Our target is a bacterial protein of the NifU family, a group associated with iron–sulfur cluster assembly, and the sequence may represent just one domain.

Target sequence: MGIEILQEQLEGLKPVLDTAGRAISIVRAEGETITFKLVGFCNGCECSGSYKEGLQDLVREHCPEYSIVEFIED

The site is mostly helical, and the binder is a nanobody of 119 residues, numbered sequentially along its chain.

Starting nanobody: QVQLVESGGGLVQAGGSLRLSCGASGTFDPISLMGWYRQASGKQRELVASINVIGRSFYADSVKGRFTISRDNAKNTVYLQMNSLKPEDTAVYYCKAIYVSDDAMHLYWGQGTQVTVSS

On the target, one helical stretch runs from Ile5 to Leu17 and another from Ser50 to His62, with Arg22 in a loop and Ile24 in a strand nearby. All the structures here are models, and every effect on binding is a computed estimate that no experiment has checked. In each round we compare a variant with the reference, the best design so far.

We begin with S101F in CDR3, which is predicted to be neutral. The binder's Ser101 hydrogen bonds to the target's Tyr51 through its backbone, and phenylalanine keeps that bond without finding a partner for its ring. The binder's Met105 adds a backbone hydrogen bond to the target's Ser50, but the starting design remains the reference.

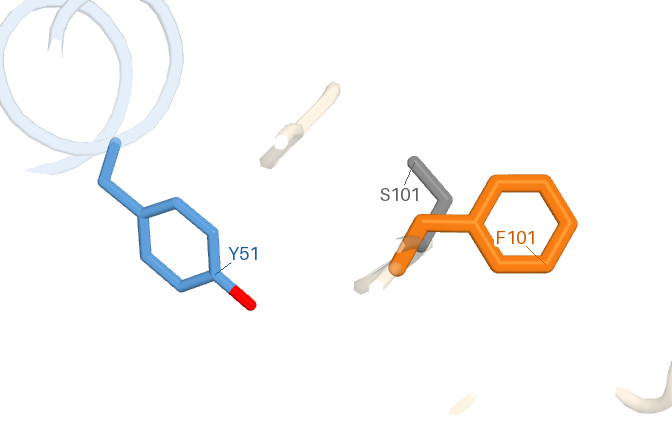
S101F beside the target's Tyr51, with the old side chain in gray, the new one in orange and target residues in blue. In every panel, a dashed line is a polar contact in that particular model; some don't hold up in repeat predictions, and the text doesn't count them.

Round two combines N52D in CDR2 with Y99A in CDR3, and predicted affinity rises. Asp52 still lies against the target's Gly12, though without the hydrogen bond that Asn52 makes to its backbone. Position 99 has no steady target contact as either tyrosine or alanine. Elsewhere, the binder's Val53 reaches the target's Pro15, Asp103 meets Cys47, and Met105 bonds to the target's Ser50, while the binder's Leu33 leaves Leu13. The mutated residues' own contacts don't explain the gain, and we cannot divide the credit. Both mutations go into the reference.

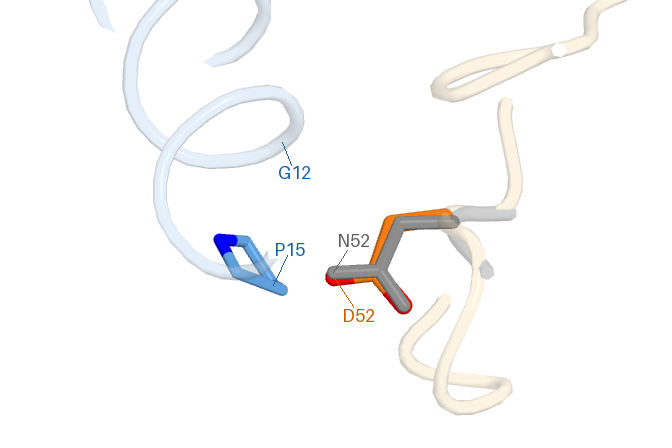
N52D with the target's Gly12 and Pro15.

Next comes V100L in CDR3, which is predicted to be beneficial. The binder's valine touches the target's Val16 and Tyr51, and leucine keeps both while extending to Leu13 and Leu17. The longer side chain probably fills this hydrophobic patch between the helices more completely. Its neighbors adjust: Leu33 regains the target's Leu13, and Met105 trades Leu13 for Leu55 and gives up its hydrogen bond, while Asp103 leaves Cys47. We carry Leu100 forward.

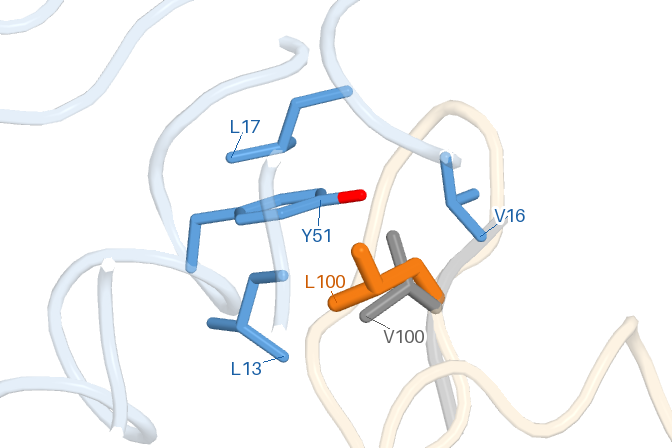
V100L among the target's Leu13, Val16, Leu17 and Tyr51.

With D52E and I54V, both in CDR2, predicted affinity falls. Glu52 still rests on the target's Gly12 and Val54 on Pro15, but the binder's Val53, between them, loses its contact with Pro15. A longer acid may be awkward so close to the helix, or the smaller valine may support the loop less well. We keep neither mutation.

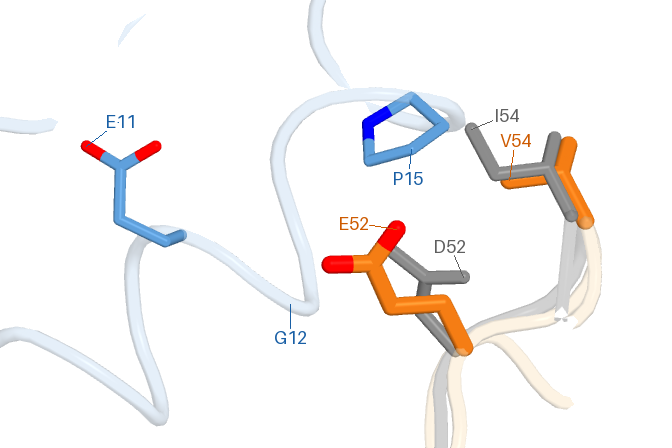
D52E and I54V near the target's Glu11, Gly12 and Pro15.

Round five makes I54L alone, and predicted affinity is about the same. Leucine sits on the target's Pro15 as isoleucine does, so the branching of this CDR2 side chain seems to matter little. The reference is unchanged.

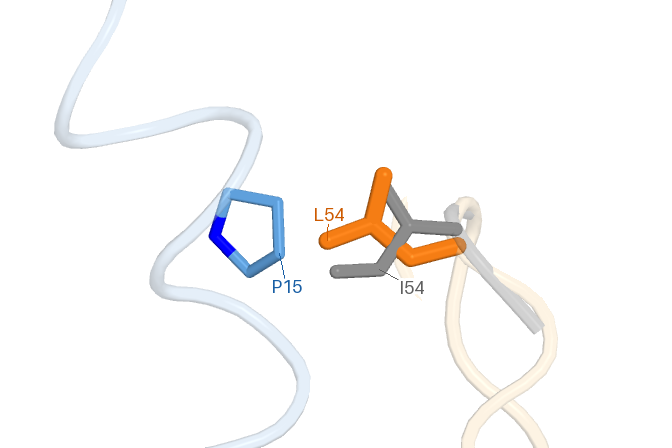
I54L against the target's Pro15.

At the same position, I54D is predicted to be neutral. Aspartate also contacts the target's Pro15, despite being shorter and charged. That suggests a partly exposed position where a charge can stay in water. It also makes Glu52 the likelier problem in round four, although Val54 is never tried alone. Ile54 stays.

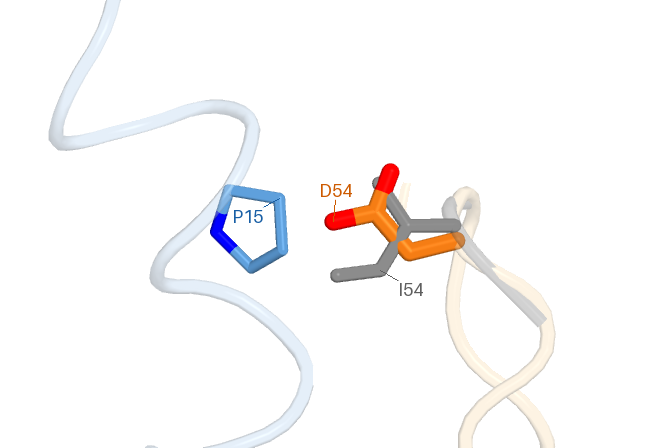
I54D against the target's Pro15.

Now we pair K96V and M105Y in CDR3, and they are expected to hurt badly. In the reference, the binder's Lys96 forms a salt bridge with the target's Glu61, and Met105 nestles against Tyr51, Gly54 and Leu55. The variant cannot be placed on the target with confidence, so we have no new contacts to read. Valine cannot make a salt bridge, and a rigid tyrosine may not fit where flexible methionine does. Either could be responsible, and both are dropped.

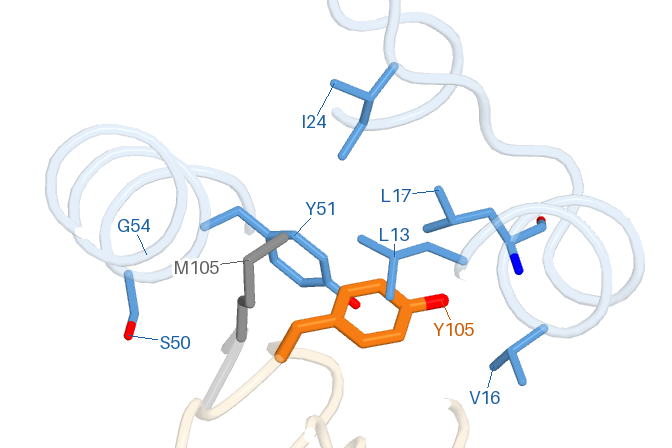
M105Y laid onto the earlier design's pose, with the target's Leu13, Val16, Leu17, Ile24, Ser50, Tyr51 and Gly54.

Round eight brings S32Y in CDR1 and S101K in CDR3, and predicted affinity is much lower. Tyr32 touches the target's Val16, as serine does, but Lys101 loses the backbone hydrogen bonds that Ser101 makes to Arg22 and Tyr51 in this reference. Hydrophobic contacts slip too: the binder's Leu33 leaves Leu13, Val53 leaves Pro15, and Leu100 leaves Leu17. A new salt bridge from the binder's Asp103 to Arg22 and a hydrogen bond from Met105 to the target's Ser50 do not compensate. The tyrosine may crowd the helix, and the lysine may be unwelcome near a positive arginine. We keep the reference.

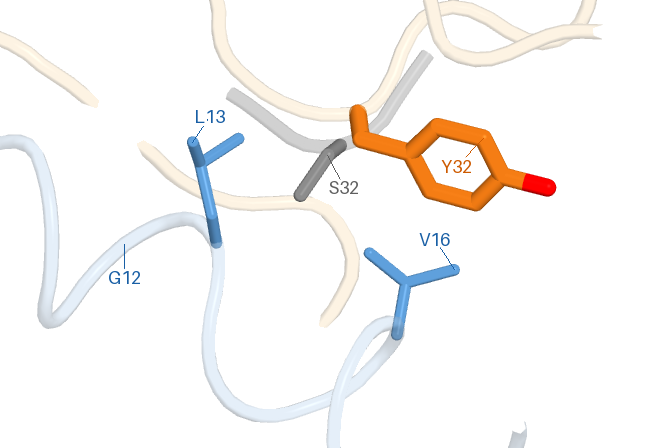
S32Y beside the target's Gly12, Leu13 and Val16.

M105E, by itself in CDR3, is predicted to be strongly deleterious. The methionine's contacts with the target's Tyr51, Gly54 and Leu55 give way to a model with no reliable binding arrangement. The likely reason is the cost of burying a charge on a largely nonpolar surface. Together with round seven, this suggests that the spot suits a flexible, hydrophobic side chain, and Met105 stays.

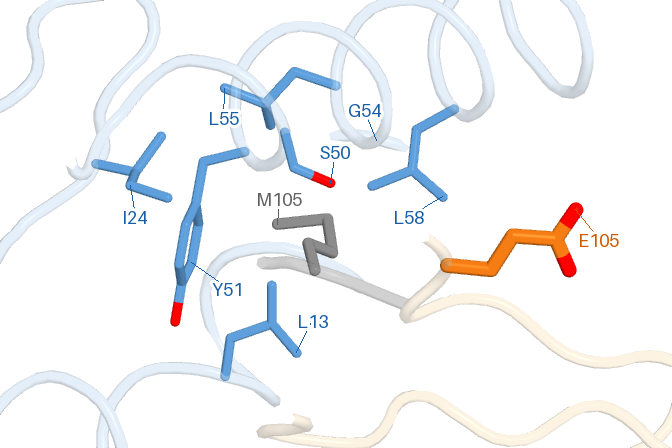
M105E laid onto the earlier design's pose, with the target's Leu13, Ile24, Ser50, Tyr51, Gly54, Leu55 and Leu58.

For S32A in CDR1 with F58L in CDR2, predicted affinity hardly moves. Alanine adds the target's Leu13 to serine's contact with Val16, and the binder's Pro30 also reaches Val16. Meanwhile, the binder's Phe58 covers the target's Ile5 and Glu8, whereas leucine reaches only Glu8. The binder's Leu47 loses Ile5 as well, and Leu100 loses Leu13. Gains and losses may be cancelling, and the pair is not retained.

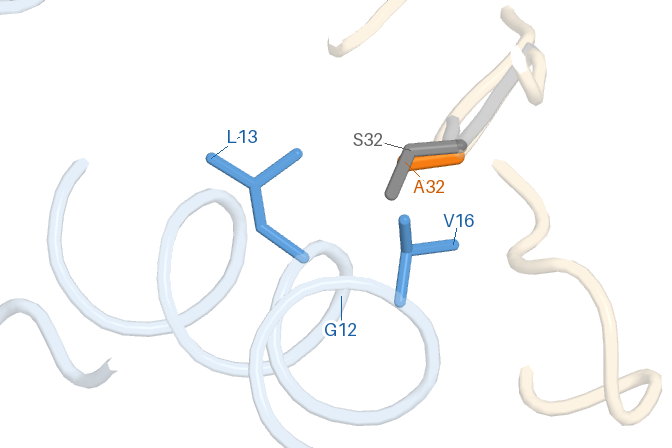
S32A beside the target's Gly12, Leu13 and Val16.

Round eleven joins S32Y in CDR1 to D102G in CDR3, and predicted affinity falls sharply. Tyr32 again keeps the contact with the target's Val16, while Gly102 loses the backbone hydrogen bond from Asp102 to Arg22, perhaps because glycine loosens the loop. The binder's Asp103 picks up Arg22 and Cys47, but Val53 and Ile54 both come off Pro15, and Leu100 comes off Leu13. Both variants containing Tyr32 fare badly, which casts suspicion on bulk here without isolating it. Neither mutation is kept.

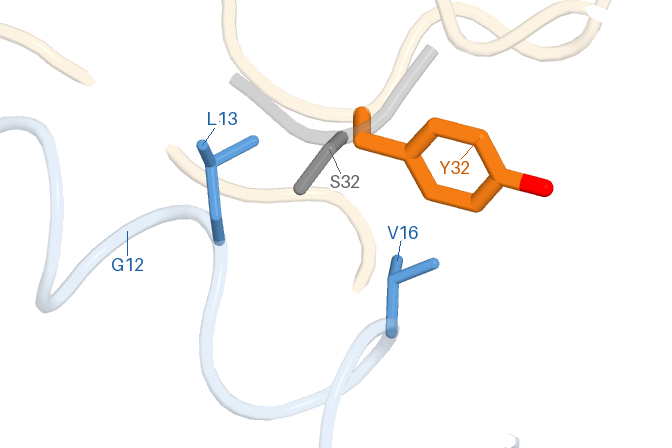
S32Y with the target's Gly12, Leu13 and Val16.

The combination of S50D in CDR2 and L100I in CDR3 is expected to hurt. The binder's Asp50 preserves serine's hydrogen bond to the target's Gln9. Ile100 holds Val16, Leu17 and Tyr51 but loses Leu13, as does the binder's Leu33. The binder's Arg56 gains a salt bridge to Glu8 and a contact with Glu11, and Lys96 bonds to Gln9, yet these are not enough. Isoleucine, branched near the backbone like valine, may fit the patch less well, or the added charge may be costly on this acidic target. The reference stands.

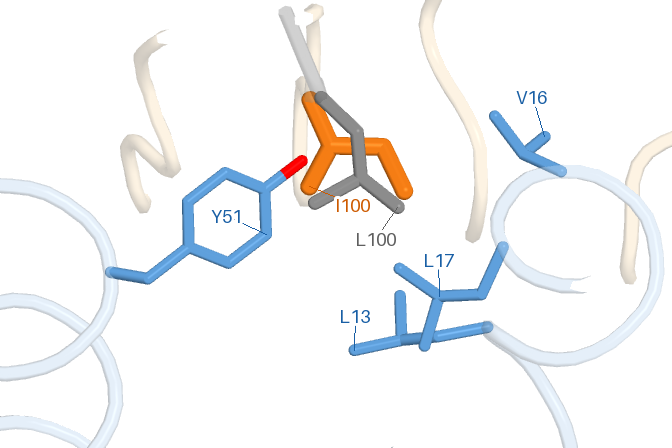
L100I among the target's Leu13, Val16, Leu17 and Tyr51.

With S32A in CDR1 and L107H in CDR3, predicted affinity is higher. His107 keeps leucine's contact with the target's Leu58, adds Asp57, and hydrogen bonds to the backbone of Gly54. A ring that can both pack and hydrogen bond plausibly suits this partly polar surface. Ala32 again adds Leu13 to Val16, while the binder's Pro30 and Val53 reach Val16 and Met105 reaches Leu13. In exchange, the binder's Tyr37 loses its bond to Gln9, and Leu100 loses Leu13. Neither mutation is tested alone, so the gain belongs to the pair, and both enter the reference.

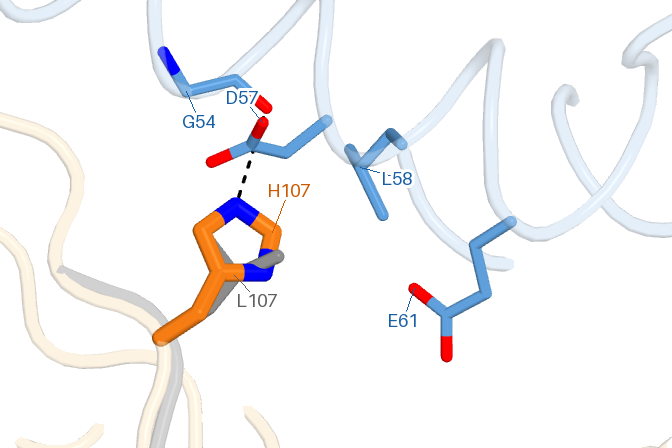
L107H with the target's Gly54, Asp57, Leu58 and Glu61.

R56A in CDR2 with S101Y in CDR3 is predicted to be deleterious. The binder's Arg56 only grazes the target's Glu8, Glu11 and Gly12, and alanine makes no lasting contact. Tyr101 loses serine's backbone bond to Tyr51. The binder's Asp103 gains a salt bridge to Arg22, but Pro30 and Val53 leave Val16, and Ala32 leaves Leu13. Since phenylalanine at 101 is tolerated in round one, ring size alone is an incomplete explanation, and a shifted loop or the missing positive charge could contribute. We discard the pair.

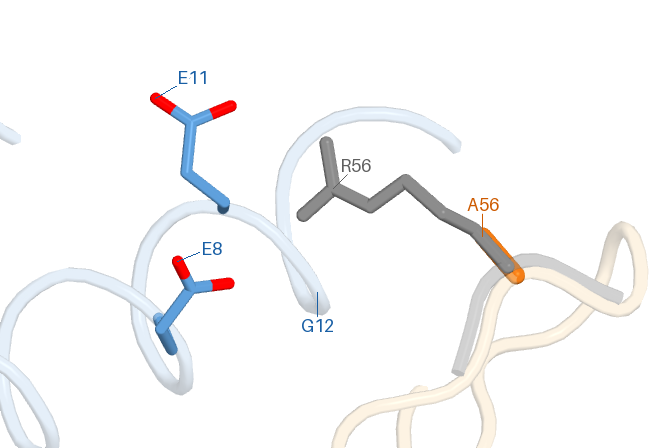
R56A near the target's Glu8, Glu11 and Gly12.

Round fifteen makes D52N and I54L in CDR2, with little change in predicted affinity. Asn52 restores the hydrogen bond to the backbone of the target's Gly12, and Leu54 takes isoleucine's place on Pro15. The binder's Leu33 loses Gly12, and Met105 loses Leu13. With I54L already neutral in round five, asparagine and aspartate look roughly interchangeable at 52. We stay with the reference.

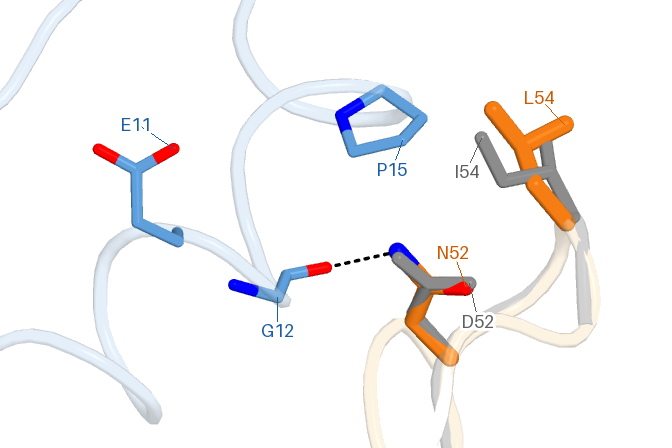
D52N and I54L near the target's Glu11, Gly12 and Pro15.

Then R56H in CDR2 and D102L in CDR3 are together predicted to be neutral. His56 gives up arginine's glancing contacts with the target's Glu8, Glu11 and Gly12. Leu102 keeps aspartate's hydrogen bond to Arg22, which makes sense because the bond comes from the binder's backbone. Neither original side chain appears essential, but neither replacement is adopted.

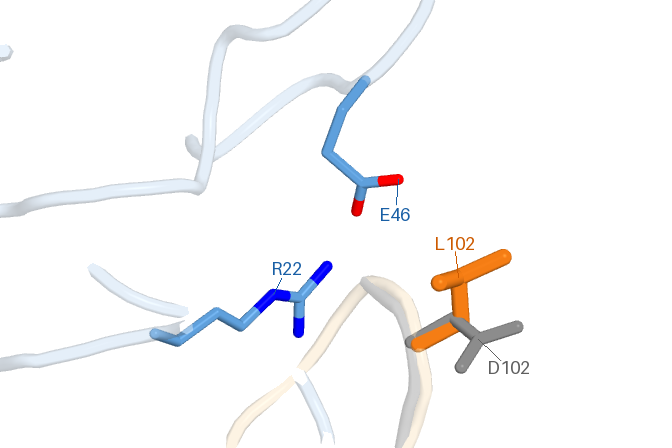
D102L with the target's Arg22 and Glu46.

The best design overall is therefore the one from round thirteen, carrying S32A, N52D, Y99A, V100L and L107H. Its interface is modeled with confidence, and its predicted affinity is far higher than that of the starting nanobody.

Final nanobody: QVQLVESGGGLVQAGGSLRLSCGASGTFDPIALMGWYRQASGKQRELVASIDVIGRSFYADSVKGRFTISRDNAKNTVYLQMNSLKPEDTAVYYCKAIALSDDAMHHYWGQGTQVTVSS

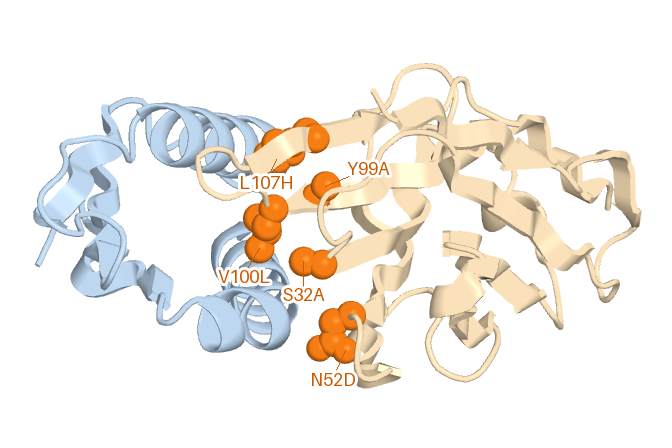
The whole final complex, with the target in pale blue, the binder in pale orange and the side chains that differ from the start as orange spheres.

So what does this target want from a binder? The predictions favor close, nonpolar packing across Leu13, Val16, Leu17, Tyr51 and Leu55. On the binder, that means leucine at 100 and methionine at 105, supported by Leu33 and Ile98. They also favor a small alanine at 32 together with histidine at 107, which bonds to the target's Gly54 backbone.

Around that core, the favored design keeps the binder's Lys96, Tyr37 and Trp109 against the target's Glu61, its Ser50 bonded to Gln9, and its Leu47 and Phe58 over Ile5. The backbone at binder positions 101 and 102 holds the target's Tyr51 and Arg22, and every variant that loses either bond is predicted to bind less well. Position 52 accepts aspartate or asparagine, and 54 tolerates quite different side chains.

The clearest thing to avoid is a negative charge at 105. With less certainty, because they appear only in pairs, the predictions also disfavor tyrosine at 32 or 105, glutamate at 52, isoleucine at 100 and the loss of Lys96. And in these models, a new salt bridge at the rim does not make up for lost packing in the core.